The target is a metallopeptidase family protein from Synergistota.

Target sequence: MNINKFRETANNIMEGLPEELFKQLNGGIIVLDEKKEDGECLVMGEYVEDPFLGKTILLYYGSFVEDLEDASFKEWAEEIEDTIIHELRHHIESLAGVDYLSDEEKLEP

Starting minibinder sequence: MKEIILELIKSLKSAKSLEEAKEAVEKSYARLEREFPEFFKKNPKVAKSLKTIFRFVYDMLADSSDEEVIPAALYLIEEVRKDRPDVLEEQ

Structure prediction before any mutation:
């Protein structure tokens, strides 16, 4: 799968997922052409919080290329979706840790 | 469906363990499927969306060893209640 089709597929997957999962993800999903490794393991995606870029999910297209090679479109789409869902868990956990504390302080008269 | 969601929210707020929270999520979704099969059949996009959210919440609880994840599950279920009032009450 080329990077343009990968971006299109990732966007279609995002549009098919419940909007509640994407609340406050103001950096959206960003596809990077590069591969990322952590030791001998490929890093497929990453959730980041940055004061300037915002809350963002990164997908490492180069990691998908190395892991999947000539796999089917279905296999690519499944791996992209699994990666997005995994990073969304980090996003939701972060929101709950910060937003509940902030909301309670704001609601206090 | 609103009643089931509100009961789940109460259960998550009072849960004392990850097991209690997972059980509450699982039972609530099973109850939704059992009590509203015609709604889900008539509204397949909504059904898929709710199933995806409940699976997401359950997996988040099941894959964690830290009870601090329960507030994350609660946050997401509360967002479902806020975002879908017409669906939860119209059927």
């Amino acid at each position: 799968m080329n990077i343009n089709k990968f971006r299109e597929t990732a966007n279609n997957i995002m549009e098919g997922l419940p909007e509640e999962l994407f609340k406050q993800l103001n950096g959206g999903i960003i596809v990077l052409d590069e591969k990322k490794e952590d030791g001998e393991c490929l890093v497929m995606g990453e959730y980041v919080e940055d004061p300037f870029l915002g809350k963002t999910i990164l997908l490492y297209y180069g990691s998908f290329v190395e892991d999947l090679e000539d796999a089917s479109f279905k296999e690519w789409a499944e791996e992209i979706e699994d990666t997005i869902i995994h990073e969304l868990r980090h996003h939701i956990e972060s929101l709950a840790g910060v937003d509940y504390l902030s909301d309670e302080e704001k609601l206090e008269p | 469906m609103k009643e089931i969601i509100l009961e789940l929210i109460k259960s998550l707020k009072s849960a004392k363990s990850l097991e209690e929270a997972k059980e509450a999520v699982e039972k609530s979704y099973a109850r939704l499927e059992r009590e509203f099969p015609e709604f889900f059949k008539k509204n397949p996009k909504v059904a898929k969306s709710l199933k995806t959210i409940f699976r997401f919440v359950y997996d988040m609880l099941a894959d964690s060893s830290d009870e601090e994840v329960i507030p994350a599950a609660l946050y997401l279920i509360e967002e479902v209640r806020k975002d879908r009032p017409d669906v939860l009450e119209e059927q």

All structures and effects on binding described here are computed with a model, and none is measured.

## Mutant 1: D63T/A72M/L76Q/R84Q

If D63T/A72M/L76Q/R84Q were made, predicted binding would fall far below that of the starting design, our baseline. In the baseline, binder D63 and R84 form salt bridges with target R89 and E20, respectively. Binder A72 sits against target I92 and E93, and L76 against target E20 and L21. The mutant cannot be placed reliably on the target, and lost charges, crowding or a more polar surface could each be responsible.

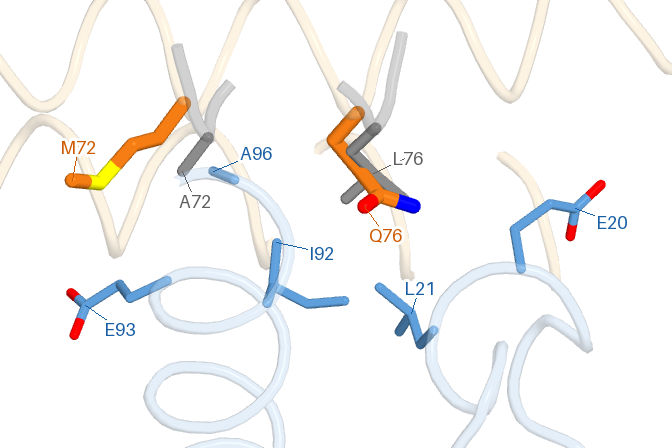
A72M and L76Q near target E20, L21, I92 and E93, with old side chains gray, new ones orange and target residues blue. Here and below, any dashes link polar atoms that lie close in one sampled model; the text goes by what most predictions agree on, which may be fewer bonds.

## Mutant 2: Y75W

Modelled in complex with the target, Y75W appears to bind more weakly than the baseline. On binder helix 5, Y75 lies against target I92, L95, A96 and Y100, with a backbone hydrogen bond to Y100. Tryptophan keeps I92 and L95 and reaches target K23, but gives up A96 and Y100, suggesting that the wider ring fits less well.

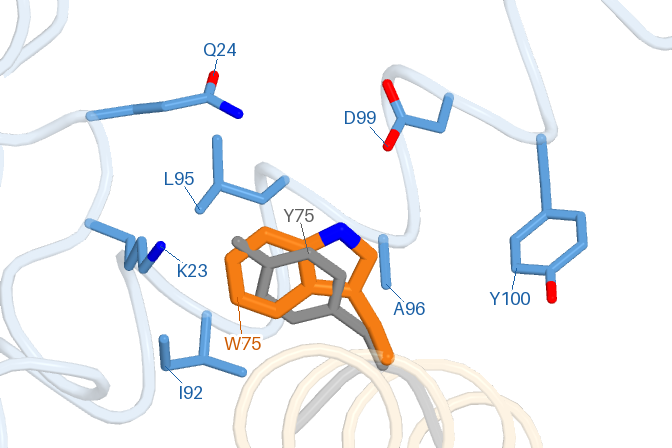
Y75W beside target K23, I92, L95, A96 and Y100.

## Mutant 3: D59E/A72R/E79M/V80H

With D59E/A72R/E79M/V80H in place, the binder is predicted to engage the target far worse than the baseline does. Originally, D59 grazes target R89, E79 pairs with target K23, and V80 rests on target E20. No dependable complex emerges for the mutant. Methionine cannot keep the salt bridge, and arginine may be too large for the space A72 occupies.

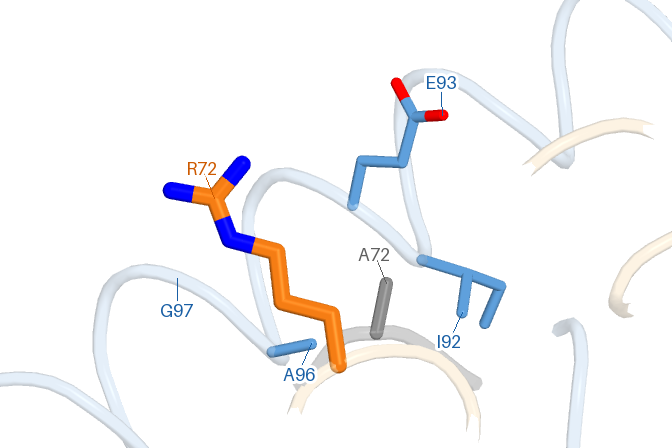
A72R near target I92, E93 and A96.

## Mutant 4: R84W

Computed binding strength for R84W seems level with the baseline, which stays unchanged. The salt bridge to target E20 gives way to a glancing contact, and binder L76 and V80 also leave E20. New contacts may compensate: binder S49 meets target P18, I53 meets target E20, and L76 meets target I92.

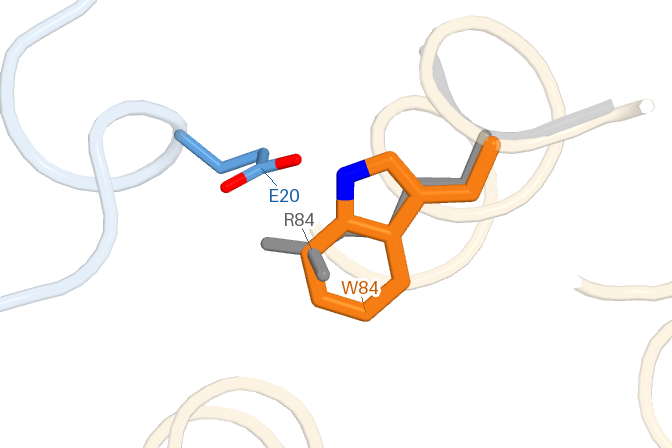
R84W beside target E20, with the old binder laid onto the new pose.

## Mutant 5: P71I

One would expect P71I to bind more tightly than the baseline. Early in helix 5, proline touches target Y100, whereas isoleucine rests on target V98. Binder M60 also gains contact with target R89, while Y75 loses target I92. Pairing branched hydrophobic side chains may help, as may removing a proline from a helix. This mutant becomes the baseline.

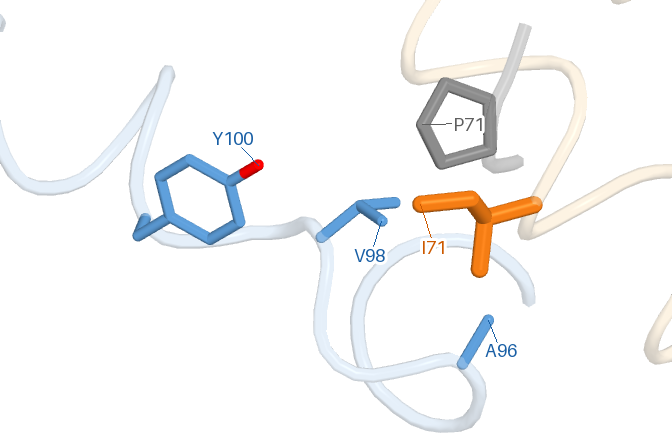
P71I near target A96, V98 and Y100.

## Mutant 6: L76I

The L76I form is predicted to grip the target less tightly than the new baseline. Leucine spans target E20, L21 and I92, but isoleucine misses E20. Although binder Y75 regains target I92, E79 loses its salt bridge to target K23. The two side chains are the same size, so branching closer to the backbone may be the problem.

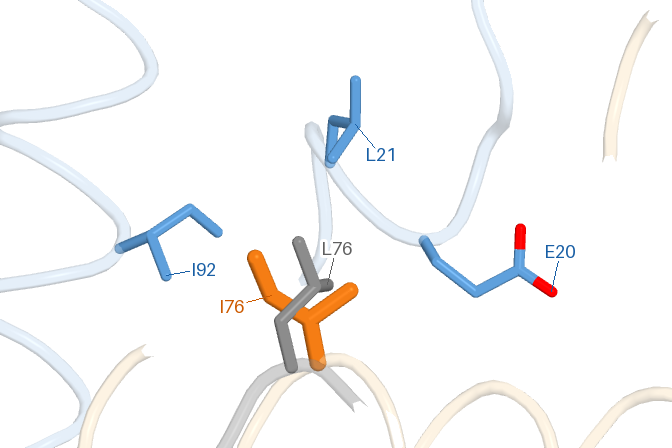
L76I among target E20, L21 and I92.

## Mutant 7: K2L/E68S/V69T/R84H

Making K2L/E68S/V69T/R84H would probably compromise predicted binding relative to the baseline. Binder V69 lies against target E93, which threonine only brushes. H84 replaces the salt bridge to target E20 with a hydrogen bond, S68 loses a faint contact with target V98, and position 2 has no lasting contact either way. The looser interactions at E93 and E20 may both contribute.

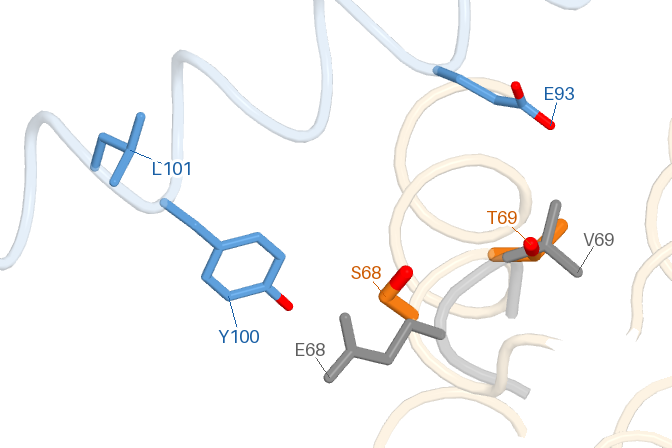
E68S and V69T near target E93, Y100 and L101.

## Mutant 8: E67L

Modelled with the target, E67L looks like a far weaker binder than the baseline. Binder E67, in helix 5, has no stable target contact, yet the mutant finds no convincing binding position. The contacts do not explain this result.

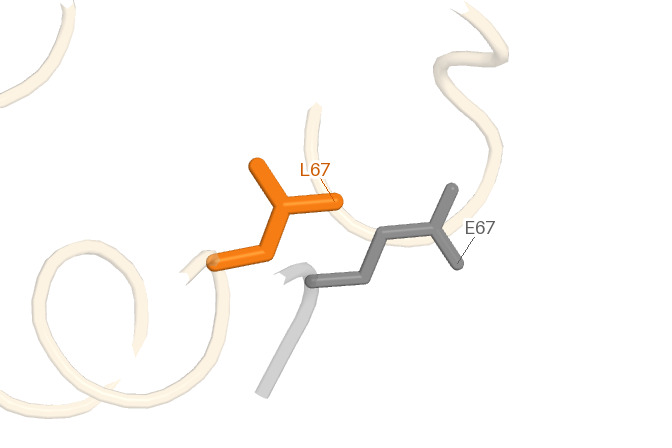
E67L, with no target residue close enough to draw.

## Mutant 9: E68Y/A72L/Y75I/R84M

With E68Y/A72L/Y75I/R84M in place, predicted engagement is far poorer than for the baseline. The substitutions remove the tyrosine ring lying on target L95 and A96 and the charge paired with target E20. They also add bulk near target V98 and E93, and the resulting complex is uncertain. Enlarging binder A72 again accompanies a steep drop, hinting at limited room, though it is never changed alone.

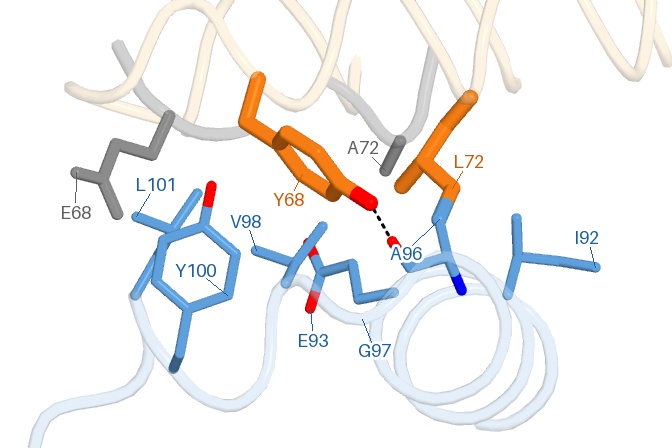
A72L and E68Y near target I92, E93, A96 and V98.

## Mutant 10: T52V/D63K/D66E/D83L

Computed binding strength for T52V/D63K/D66E/D83L seems lower than for the baseline. Binder V52 keeps the contact with target P18, and E66 reaches from a loop to target L101. D83L removes a like charge beside target E20 but sacrifices a salt bridge to target K23. D63K puts a positive charge near target R89, which both old and new residues only skim. Either change in charge could outweigh the added packing.

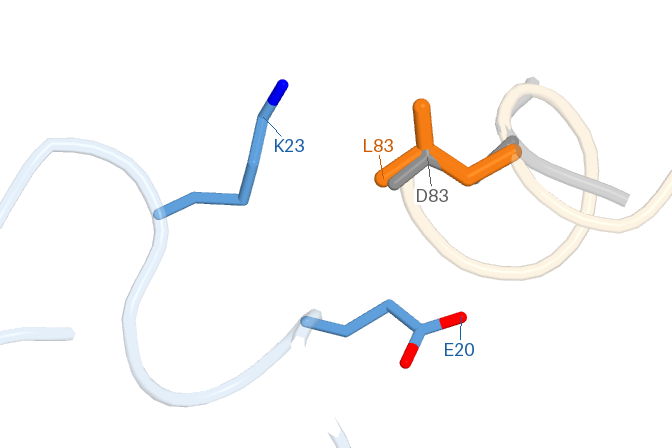
D83L beside target E20 and K23.

## Mutant 11: E68S

One would expect E68S to bind about as tightly as the baseline, and it is not carried forward. The faint contact with target V98 disappears, as does that between binder M60 and target R89. Neither seems essential, and the decline in mutant 7 probably involves its other substitutions.

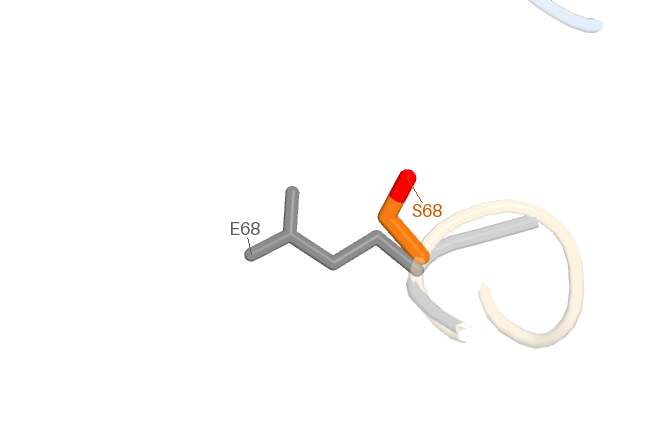
E68S, with the old binder laid onto the new pose and no target residue close enough to draw.

## Mutant 12: I53W

The I53W form is predicted to hold the target far less tightly than the baseline. On binder helix 4, I53 sits against the ring of target P18. With tryptophan, no trustworthy arrangement is found. Both side chains are hydrophobic, so excess bulk is a plausible cause.

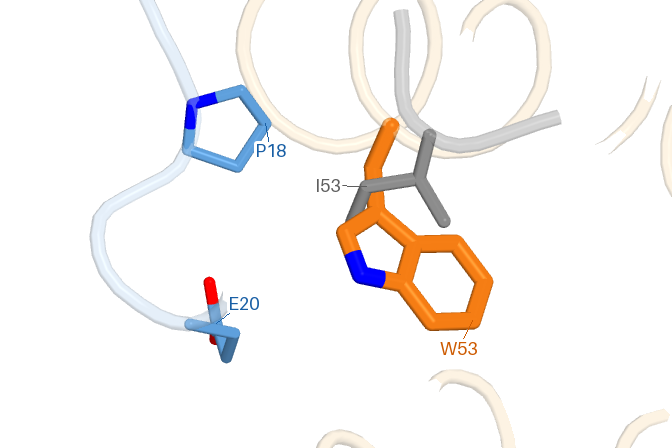
I53W near target P18 and E20.

## Mutant 13: A47G/S49T/V69K/P85A

If A47G/S49T/V69K/P85A were made, predicted binding would improve on the baseline. Binder K69 retains valine's packing against target E93 and adds a salt bridge to it. T49 settles onto target P18, which serine only grazes. Positions 47 and 85 have no persistent target contact, and binder M60 loses target R89. V69K and S49T are the likeliest contributors, though neither is tested alone. All four substitutions enter the baseline.

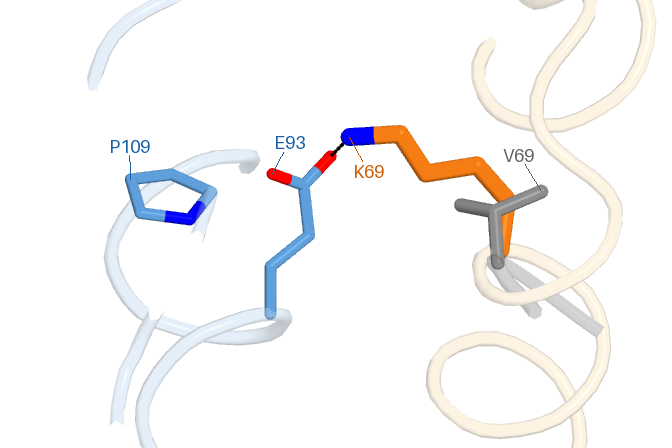
V69K near target E93 and P109, with the old binder laid onto the new pose.

## Mutant 14: T49S/F56R/D63I/E79R

In the model, T49S/F56R/D63I/E79R appears to be a much weaker binder than the baseline, with no well-defined complex. Binder F56 normally nestles among target L21, I85, L88, R89 and I92, a largely hydrophobic patch where arginine is probably unwelcome. The other substitutions remove the acidic partners of target R89 and K23 and trim the side chain on target P18, so the blame may be shared.

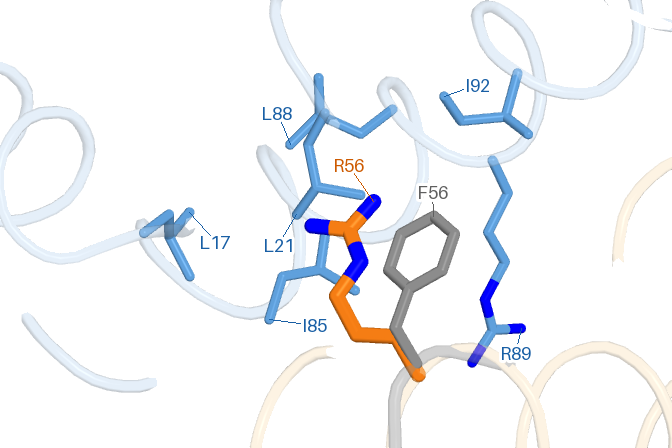
F56R among target L21, I85, L88, R89 and I92, with the mutant laid onto the earlier design's pose.

## Mutant 15: D86E

With D86E in place, the binder is expected to engage the target about as well as the baseline, which is retained. Neither acid at this helix 5 position makes a lasting target contact, so the extra length probably matters little.

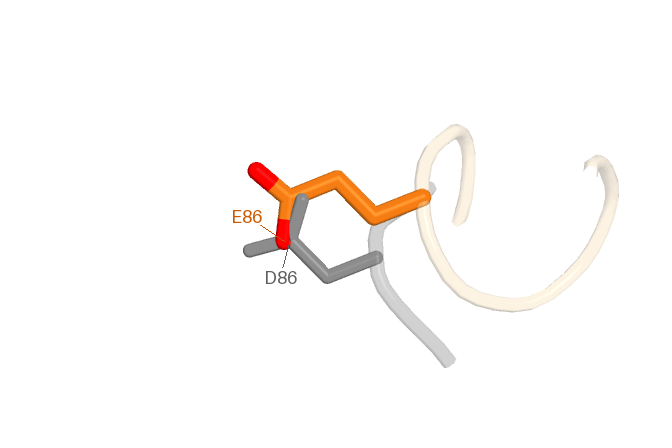
D86E, with no target residue near enough to show.

## Mutant 16: K13E

Predicted binding strength for K13E seems level with the baseline, and the substitution is not kept. This helix 1 position has no stable target contact before or after, which may be why it tolerates a charge reversal.

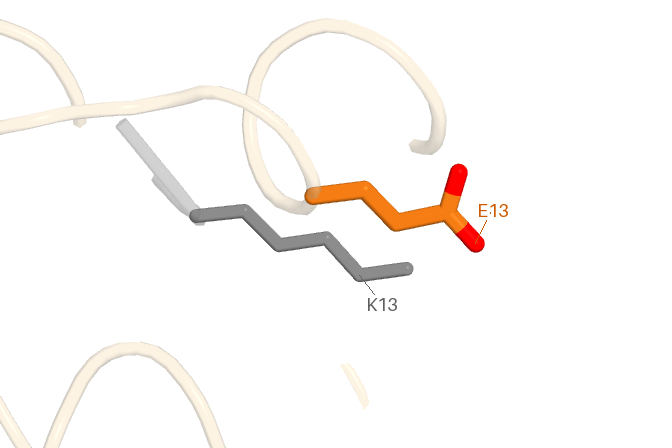
K13E, with no target residue within drawing range.

## What this target wants from a binder

The best design carries A47G/S49T/V69K/P71I/P85A, from mutants 5 and 13. Its interface is modelled with confidence, and it is predicted to bind far better than the starting design.

Final sequence: MKEIILELIKSLKSAKSLEEAKEAVEKSYARLEREFPEFFKKNPKVGKTLKTIFRFVYDMLADSSDEEKIIAALYLIEEVRKDRADVLEEQ

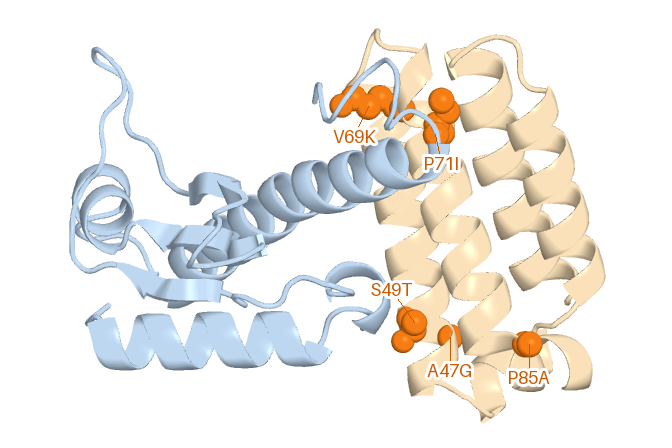
The final complex, with the target pale blue, the binder pale orange and side chains that differ from the start as orange spheres.

The predictions favor a closely fitted hydrophobic center on binder helices 4 and 5. Aromatic F56 occupies the patch around target L21, I85, L88 and I92. Beside it, leucine is preferred to isoleucine at binder position 76, and tyrosine to tryptophan at 75, over target L95 and A96. Modest side chains at T49, T52 and I53 cover target P18. Isoleucine is favored over proline at binder position 71, although it is not among the final design's main contacts.

Around that center, the predictions favor complementary charges: binder D63 with target R89, K69 with target E93, and E79 and D83 with target K23. Binder R84 pairs with target E20, though tryptophan does about as well there.

They argue against tryptophan at binder position 53 and, for reasons the contacts leave open, leucine at 67. Enlarging A72, putting a charge at 56 and stripping away the acidic partners also look risky, although that evidence comes only from combined substitutions.